An antibody Fv against a PqqD family protein from Coriobacteriales

The surface that the binder covered had two parts: a stretch of strands and loops, and beside it a helical face where small and nonpolar residues lay among charged ones. It belonged to a PqqD family protein from Coriobacteriales, and the binder was an antibody Fv. All structures and binding outcomes here came from computation, and none was measured.

Target: MSTSTIHTMNSPAPRREVPMKIAKGFVRRAVGDSYMVVPVGMRTQDIPGVIALSETGDFIWRKLENGATEEELVDALLVEYDVDRQRAEAGVRGFVAELADKGWLED

Starting design: VH: EVQLQESGTELVKPGASVKISCKASGYTLTDYEMHWVKQRPEQGLEWIGYIFLADGEVKYNEKFKVKATLTADQSSSTAYMQLNSLTSEDSAVYFCKRQDVFINTFDYWGQGTTLTVSS VL: DIELTQSPSSLSASLGGKVTITCKASQDINDNLGWYQHKPGKGPRLLIHYTEYLEPGIPSRFRGSGSGRDYSFSISNLEGGDIATYYCLQDYSPQTFGGGTKLEIK

Structure prediction before any mutation:
Amino acid sequence: MSTSTIHTMNSPAPRREVPMKIAKGFVRRAVGDSYMVVPVGMRTQDIPGVIALSETGDFIWRKLENGATEEELVDALLVEYDVDRQRAEAGVRGFVAELADKGWLED
Amino acid sequence: EVQLQESGTELVKPGASVKISCKASGYTLTDYEMHWVKQRPEQGLEWIGYIFLADGEVKYNEKFKVKATLTADQSSSTAYMQLNSLTSEDSAVYFCKRQDVFINTFDYWGQGTTLTVSS
Amino acid sequence: DIELTQSPSSLSASLGGKVTITCKASQDINDNLGWYQHKPGKGPRLLIHYTEYLEPGIPSRFRGSGSGRDYSFSISNLEGGDIATYYCLQDYSPQTFGGGTKLEIK
């Protein structure tokens, strides 16, 4: 159940640190104190509503619009917010896993 | 597919304790918050608290801070809520709910555990 | 804590009809109000977030509106499957719920 970990003993070669990027077809919107992602174009057929994000979710989404590794996302959260590393790492893993599962990250 | 399966109906006596389970599948338990909610017909829904297993953080609604203890076990992918010193006021349906830290839209709920406290 | 006063506590309506439920917050919650549907034996289902935005897969006959402290939820063209208890929820602060509205359809 644990997250992916970089091992030092018999680990395989480090995983590629390829930046992840949000796939096309989304428009980010701030409405008052709420943050939303609106599917556009062909995605409206797959996602007939809008996606609500937390404030920190909006922050991470913006980083992913430009491309970022998981480590970069965690580091950005630690700089911008008063959260500990374990919480940031877990949140980012869950978020990335959700986006990957839904096909919302570029290949 | 994300699924949360709770323990079934519990029938217990006043003064006892009970431990309600919520088994998670289809995702990594440590990467999301697990919330608990109490439902009574005349009182509606009440938020009890959450556990975030990754760092062990637990937060409680002040009303439930003494009544409830939230724990989780990564190896069995199960979250738990223990309720102590049971009274008839604790008779309710209890839900677990997975909440993403960053996406508010996709919450997932267990089916509920009915707890009856009676002599 | 932010209190939500939901009205009415129960109501009965006809198939094909329309119902409206209101939810009043004890303070301004900046549209941070959602609506849940709950049927016995199942987990609650989020229908609407941020006052008016439908969750994926929820039909447009469900509608939310409001602002500030005063919010409304309506269901048009009622179907038997709409028999449920409905709750408003705020997440402007730590989450709190309304008292619920039990809908019966005759």

Binder residues carry H: for the heavy chain or L: for the light, and target residues have no prefix. Numbering is sequential along each chain, with no antibody scheme applied. Each round modified the best design so far, called the reference, and was compared with it.

Round 1. We began with H:Y27->I + H:F102->Y. H:Y27, in CDR-H1, had no steady contact. H:F102, in CDR-H3, made a backbone hydrogen bond with S54 and sat among T56, G57, I60, L77, G91, V92 and F95. Predicted binding worsened sharply, and the starting design remained the reference. The variant could not be placed reliably on the target. An added hydroxyl may have been unwelcome in that largely nonpolar pocket, though either substitution could have been responsible.

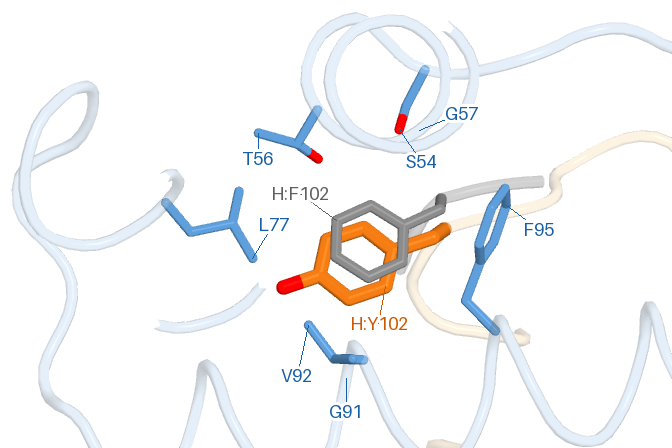
H:F102->Y among S54, G57, L77, V92 and F95, with the old side chain gray, the new one orange and target residues blue. The close-ups each come from a single predicted structure, whose polar contacts are dashed; the text goes by what most predictions agree on, which may be fewer bonds.

Round 2. Next came H:Y50->E + H:F52->V, both in CDR-H2. H:Y50 only grazed R87, while H:F52 lay against R87 and A90. The variant probably bound much worse, according to the prediction, and was dropped. No dependable pose emerged. Valine plausibly covered less of the helix than the ring had, but the two substitutions were not separated.

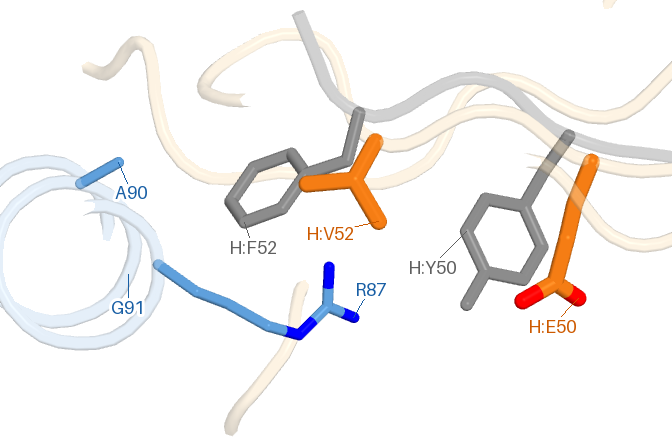
H:Y50->E + H:F52->V near R87, A90 and G91, laid onto the earlier design's pose.

Round 3. Within CDR-H3, we had H:R98->W + H:T105->V. The arginine formed a salt bridge with E98, and the threonine touched I51 and hydrogen-bonded to the backbone of A52. Taken together, the pair appeared in the model to disfavor binding strongly, and neither was kept. The pose was uncertain, but the chemistry suggested two costs: tryptophan has no charge to offer E98, and valine has threonine's shape without its hydroxyl.

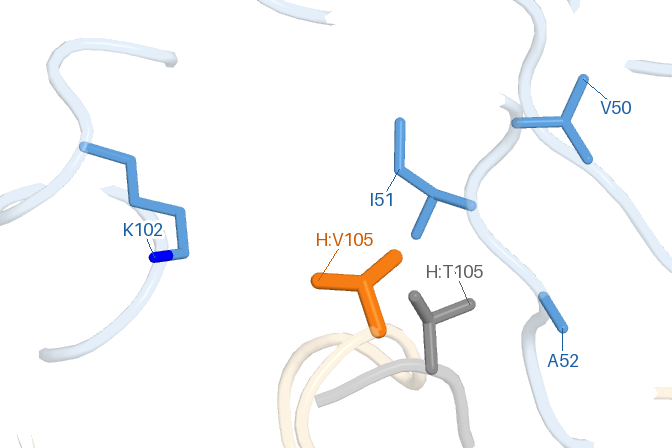
H:T105->V near V50, I51, A52 and K102, laid onto the earlier design's pose.

Round 4. H:E57->Y + H:R98->S replaced two salt-bridging residues, the CDR-H2 partner of R87 and the CDR-H3 partner of E98. Predicted affinity declined steeply, so the reference stood. Again there was no trustworthy placement. Both replacements of H:R98 had removed its charge, which hinted that this bridge mattered, although each came with another substitution.

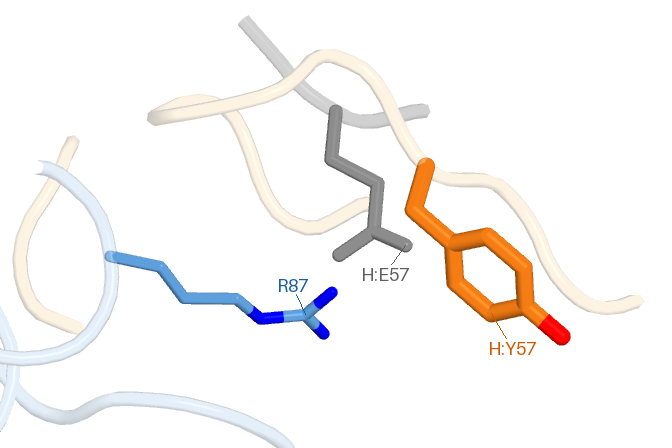
H:E57->Y beside R87.

Round 5. We turned to H:T28->Q + H:V101->T. H:T28, in CDR-H1, had no regular partner. H:V101, in CDR-H3, rested on G91 and hydrogen-bonded through its backbone to S54. Against the reference, the variant was predicted to be far weaker and was set aside. Its position on the target was unresolved. Perhaps a hydroxyl was poorly satisfied where a methyl group had faced the helix.

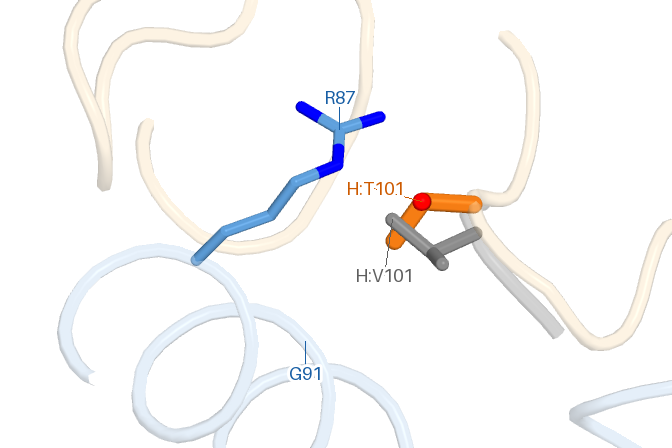
H:V101->T near R87 and G91, laid onto the earlier design's pose.

Round 6. H:Y27->Q + H:F102->K revisited the noncontacting tyrosine and the ring lodged beside I60 and F95. The modelled complex was likely much looser than with the reference, which stayed. No convincing arrangement was found. Burying lysine's charge would be expected to cost a great deal, but H:Y27 had changed here as in round 1, so a role in shaping its own loop could not be excluded.

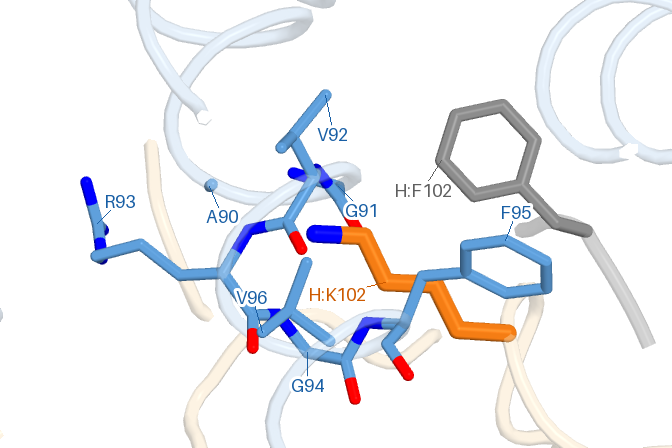
H:F102->K near G91, V92, G94 and F95, laid onto the earlier design's pose.

Round 7. Then came H:T105->N + L:Y53->F. The threonine had met I51 and the backbone of A52, and the CDR-L2 tyrosine had lain on M36 and V50. Predicted binding improved, and the variant became the reference. H:N105 hydrogen-bonded to the backbone of both V50 and A52 and leaned on A52, while H:I103 gained contact with I51. L:F53 kept the tyrosine's nonpolar partners. An amide could satisfy exposed backbone in a way the valine of round 3 could not, which was a plausible source of the gain, though the phenylalanine may have shared in it.

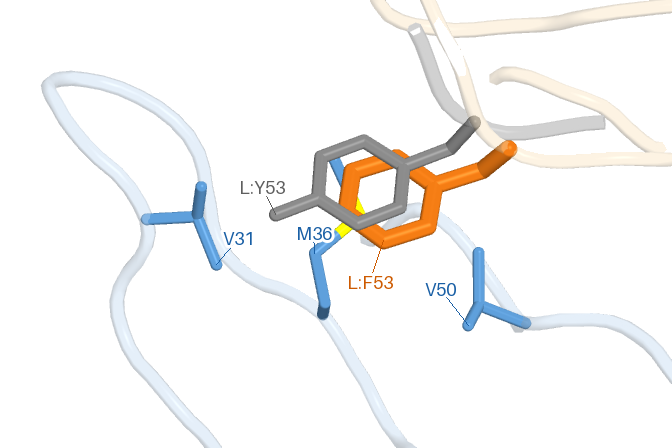
L:Y53->F beside V31, M36 and V50.

Round 8. H:D31->Y was a single substitution in CDR-H1, where the aspartate had touched R93 and G94 and formed a salt bridge with R93. The variant probably bound better, by the prediction, and took over as the reference. The tyrosine gave up the bridge and spread across A90, R93 and G94. Alanine and glycine leave a shallow patch on a helix, and covering it with a ring was apparently worth more than the ion pair.

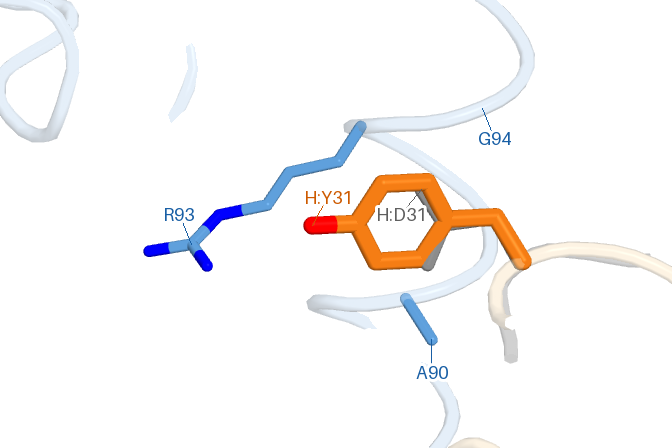
H:D31->Y against A90, R93 and G94.

Round 9. H:F102->P + H:Y108->F altered two CDR-H3 residues, the pocket ring with its backbone bonds to S54 and a tyrosine that just brushed E98 and K102. Together they appeared to disfavor binding heavily in the model and were discarded. The complex could not be modelled with confidence. Proline lacks both a backbone NH and the reach of phenylalanine, making it the likelier cause.

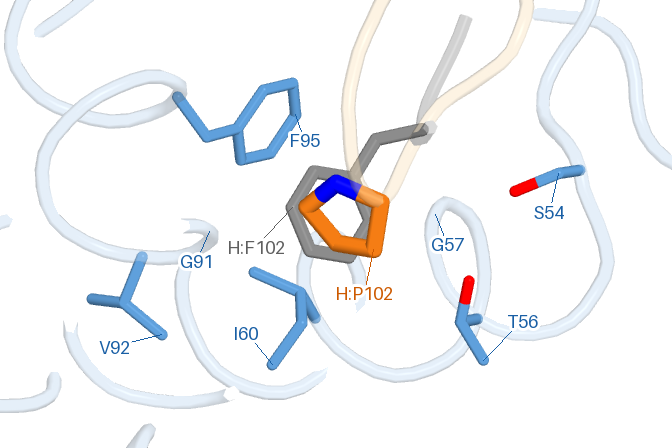
H:F102->P near S54, T56, I60 and F95, laid onto the earlier design's pose.

Round 10. H:I103->L exchanged one isomer for another at a CDR-H3 position touching I51 and F95. Computed affinity declined greatly, and the isoleucine stayed. Leucine retained F95 but lost I51, which H:N105 and H:F106 picked up. H:N104 gained a hydrogen bond to the backbone of L53, while H:F106 lost E98 and L:P56 lost P48. These shifts did not readily explain so large a drop, but they suggested that isoleucine's branching helped seat the loop.

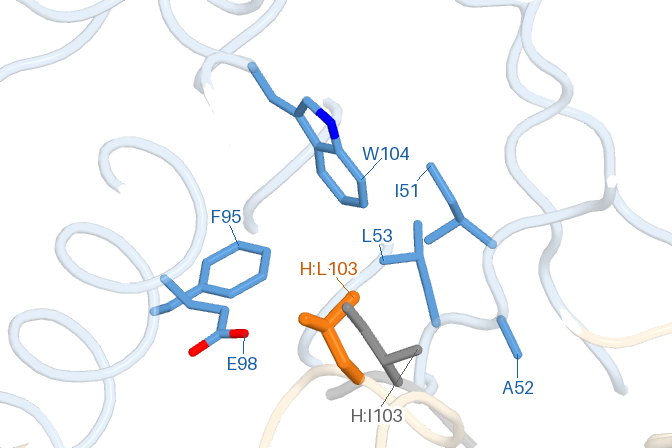
H:I103->L among I51, L53, F95, E98 and W104.

Round 11. H:F102->W + H:I103->A changed both the pocket ring and its neighbor on I51 and F95. Compared with the reference, the variant was predicted to be much weaker and went no further. Tryptophan kept the bonds to S54 and added L77 and V92 to the ring's contacts, but alanine touched only F95. Elsewhere, H:F106 gained I51 and L99, while the H:E33 bridge to R87 and the H:Y32 bond to E98 vanished. Given round 10, losing the isoleucine may have been enough, so tryptophan's own effect remained unknown.

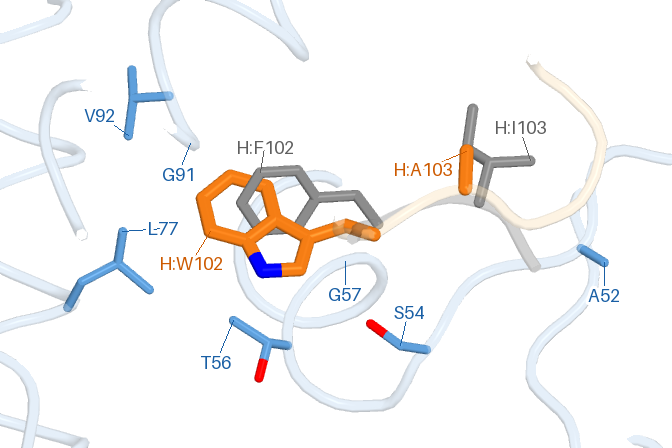
H:F102->W + H:I103->A near A52, S54, L77, G91 and V92.

Round 12. H:F102->H + L:Y50->R paired the pocket position with a CDR-L2 tyrosine that covered V31, S34 and M36 and hydrogen-bonded to the backbone of V31. The predicted complex was likely far looser, leaving the reference unchanged. Histidine stayed in the pocket and added hydrogen bonds to T56 and the backbone of G57. Arginine touched D33 and bonded to S34, but abandoned V31 and M36. H:V101 also lost its bond to S54, and H:I103 its contact with I51. The new polar bonds seemingly failed to repay the loss of nonpolar burial at one or both sites.

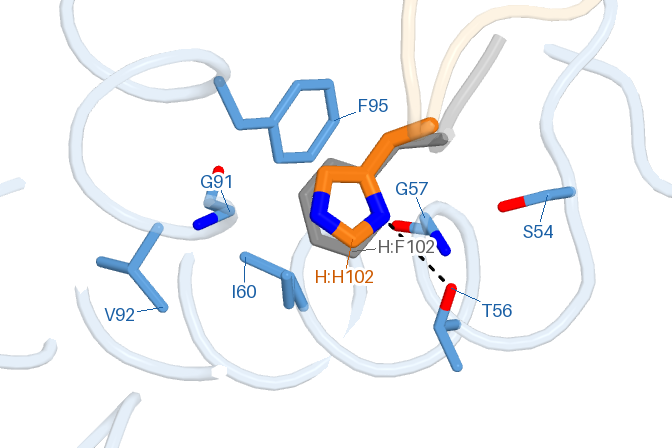
H:F102->H among S54, T56, G57, I60 and F95.

Round 13. In CDR-H3 came H:D100->E + H:Y108->R. The aspartate had sat close to the like charge of E98, and the tyrosine had skimmed E98 and K102. Predicted binding held about level, and the reference was retained. Glutamate reached F95 and hydrogen-bonded to its backbone, while arginine found no steady partner. H:D55 gained contact with R87, but H:V101 lost its bond to S54 and L:F53 lost V31. Gains and losses may simply have cancelled.

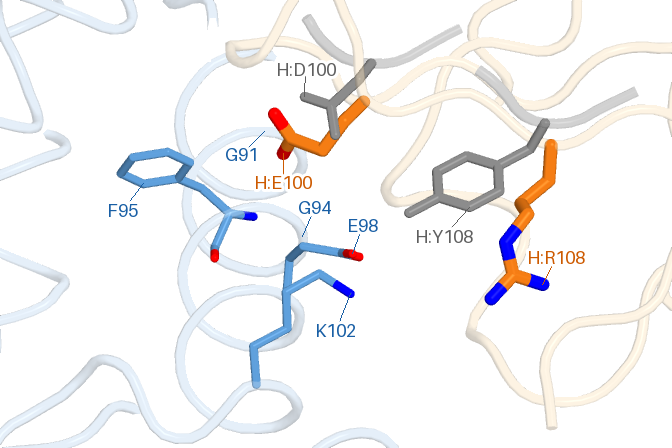
H:D100->E + H:Y108->R near G94, F95, E98 and K102.

Round 14. H:Y31->L + H:E33->Y changed two CDR-H1 residues, the ring over A90, R93 and G94 and a salt-bridge partner of R87. In the prediction, this variant probably bound much worse, and it was not adopted. Leucine touched only G91, and the new tyrosine made no lasting contact. H:Y32 lost G94 and E98, while H:Y27 and H:L29 met A97 and G94, respectively. The loop appeared to have shifted once it lacked both the flat ring and the charge pair.

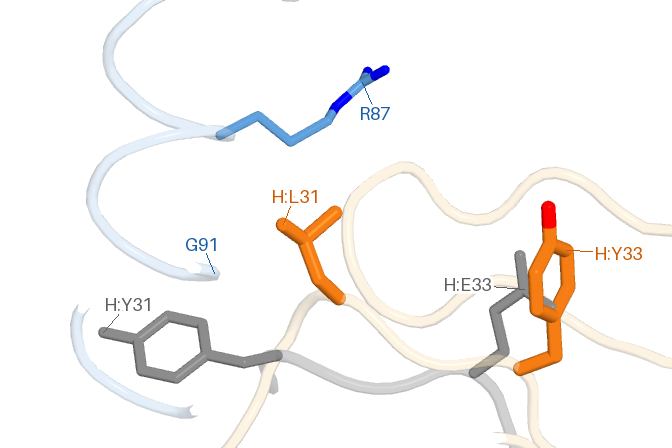
H:Y31->L + H:E33->Y near R87 and G91, with the old binder laid onto the new pose.

Round 15. H:Y32->F + L:N32->H involved the first CDR of each chain. The tyrosine had rested on G94 and hydrogen-bonded to its backbone and to E98, while the asparagine had no steady contact. Taken together, they appeared to favor binding in the model, giving a new reference. H:F32 stayed on G94 without those hydrogen bonds. L:H32 lay against D33 and hydrogen-bonded to it, and L:Y50 gained a bond to D33 too. Engaging this acidic loop residue may have supplied the gain, though neither substitution was tried alone.

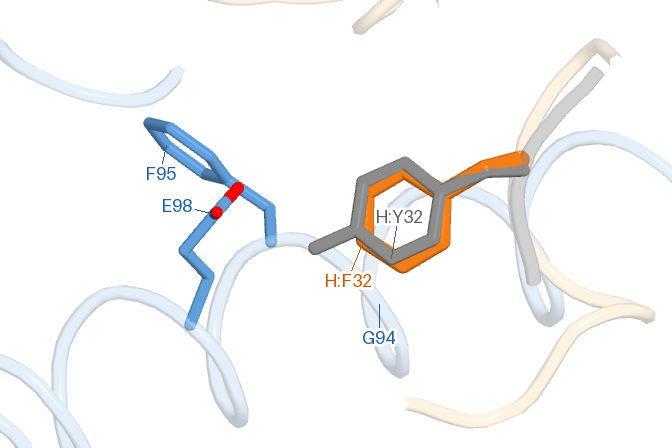
H:Y32->F beside G94, F95 and E98.

That design was the best overall. It carried H:D31->Y + H:Y32->F + H:T105->N + L:N32->H + L:Y53->F, had a confidently modelled interface, and was predicted to bind far better than the start.

Final design: VH: EVQLQESGTELVKPGASVKISCKASGYTLTYFEMHWVKQRPEQGLEWIGYIFLADGEVKYNEKFKVKATLTADQSSSTAYMQLNSLTSEDSAVYFCKRQDVFINNFDYWGQGTTLTVSS VL: DIELTQSPSSLSASLGGKVTITCKASQDINDHLGWYQHKPGKGPRLLIHYTEFLEPGIPSRFRGSGSGRDYSFSISNLEGGDIATYYCLQDYSPQTFGGGTKLEIK

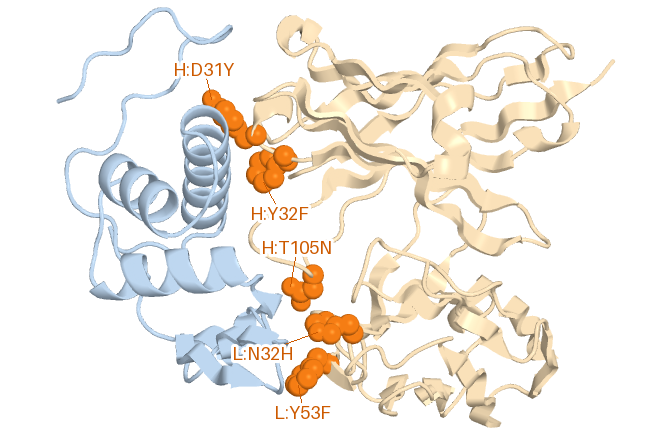
The whole final complex, with the target pale blue, the binder pale orange and the side chains that differ from the start as orange spheres.

So what did this target want? The predictions favored a CDR-H3 with a nonpolar center: H:V101, then H:F102 in the pocket by I60 and F95, and H:I103 across I51 and F95. Beside these, H:N104 and H:N105 supplied hydrogen bonds to the backbone at V50 and A52. The favored designs laid aromatic rings on the helix around A90 and G94, through H:Y31, H:F32 and H:F52, and over V31, M36 and V50, through L:Y50 and L:F53. They met R87 with the acids H:E33, H:D55 and H:E57, E98 with H:R98, and D33 with hydrogen-bonding groups such as L:H32.

The predictions argued against polar residues or proline at H:F102, against replacing H:I103 even with leucine, and against removing the charges that met R87 and E98, although the bridge to R93 was dispensable. Most of those lessons came from paired substitutions. The firmest, each seen alone, were the predicted preferences for H:Y31 over aspartate and for H:I103 over leucine.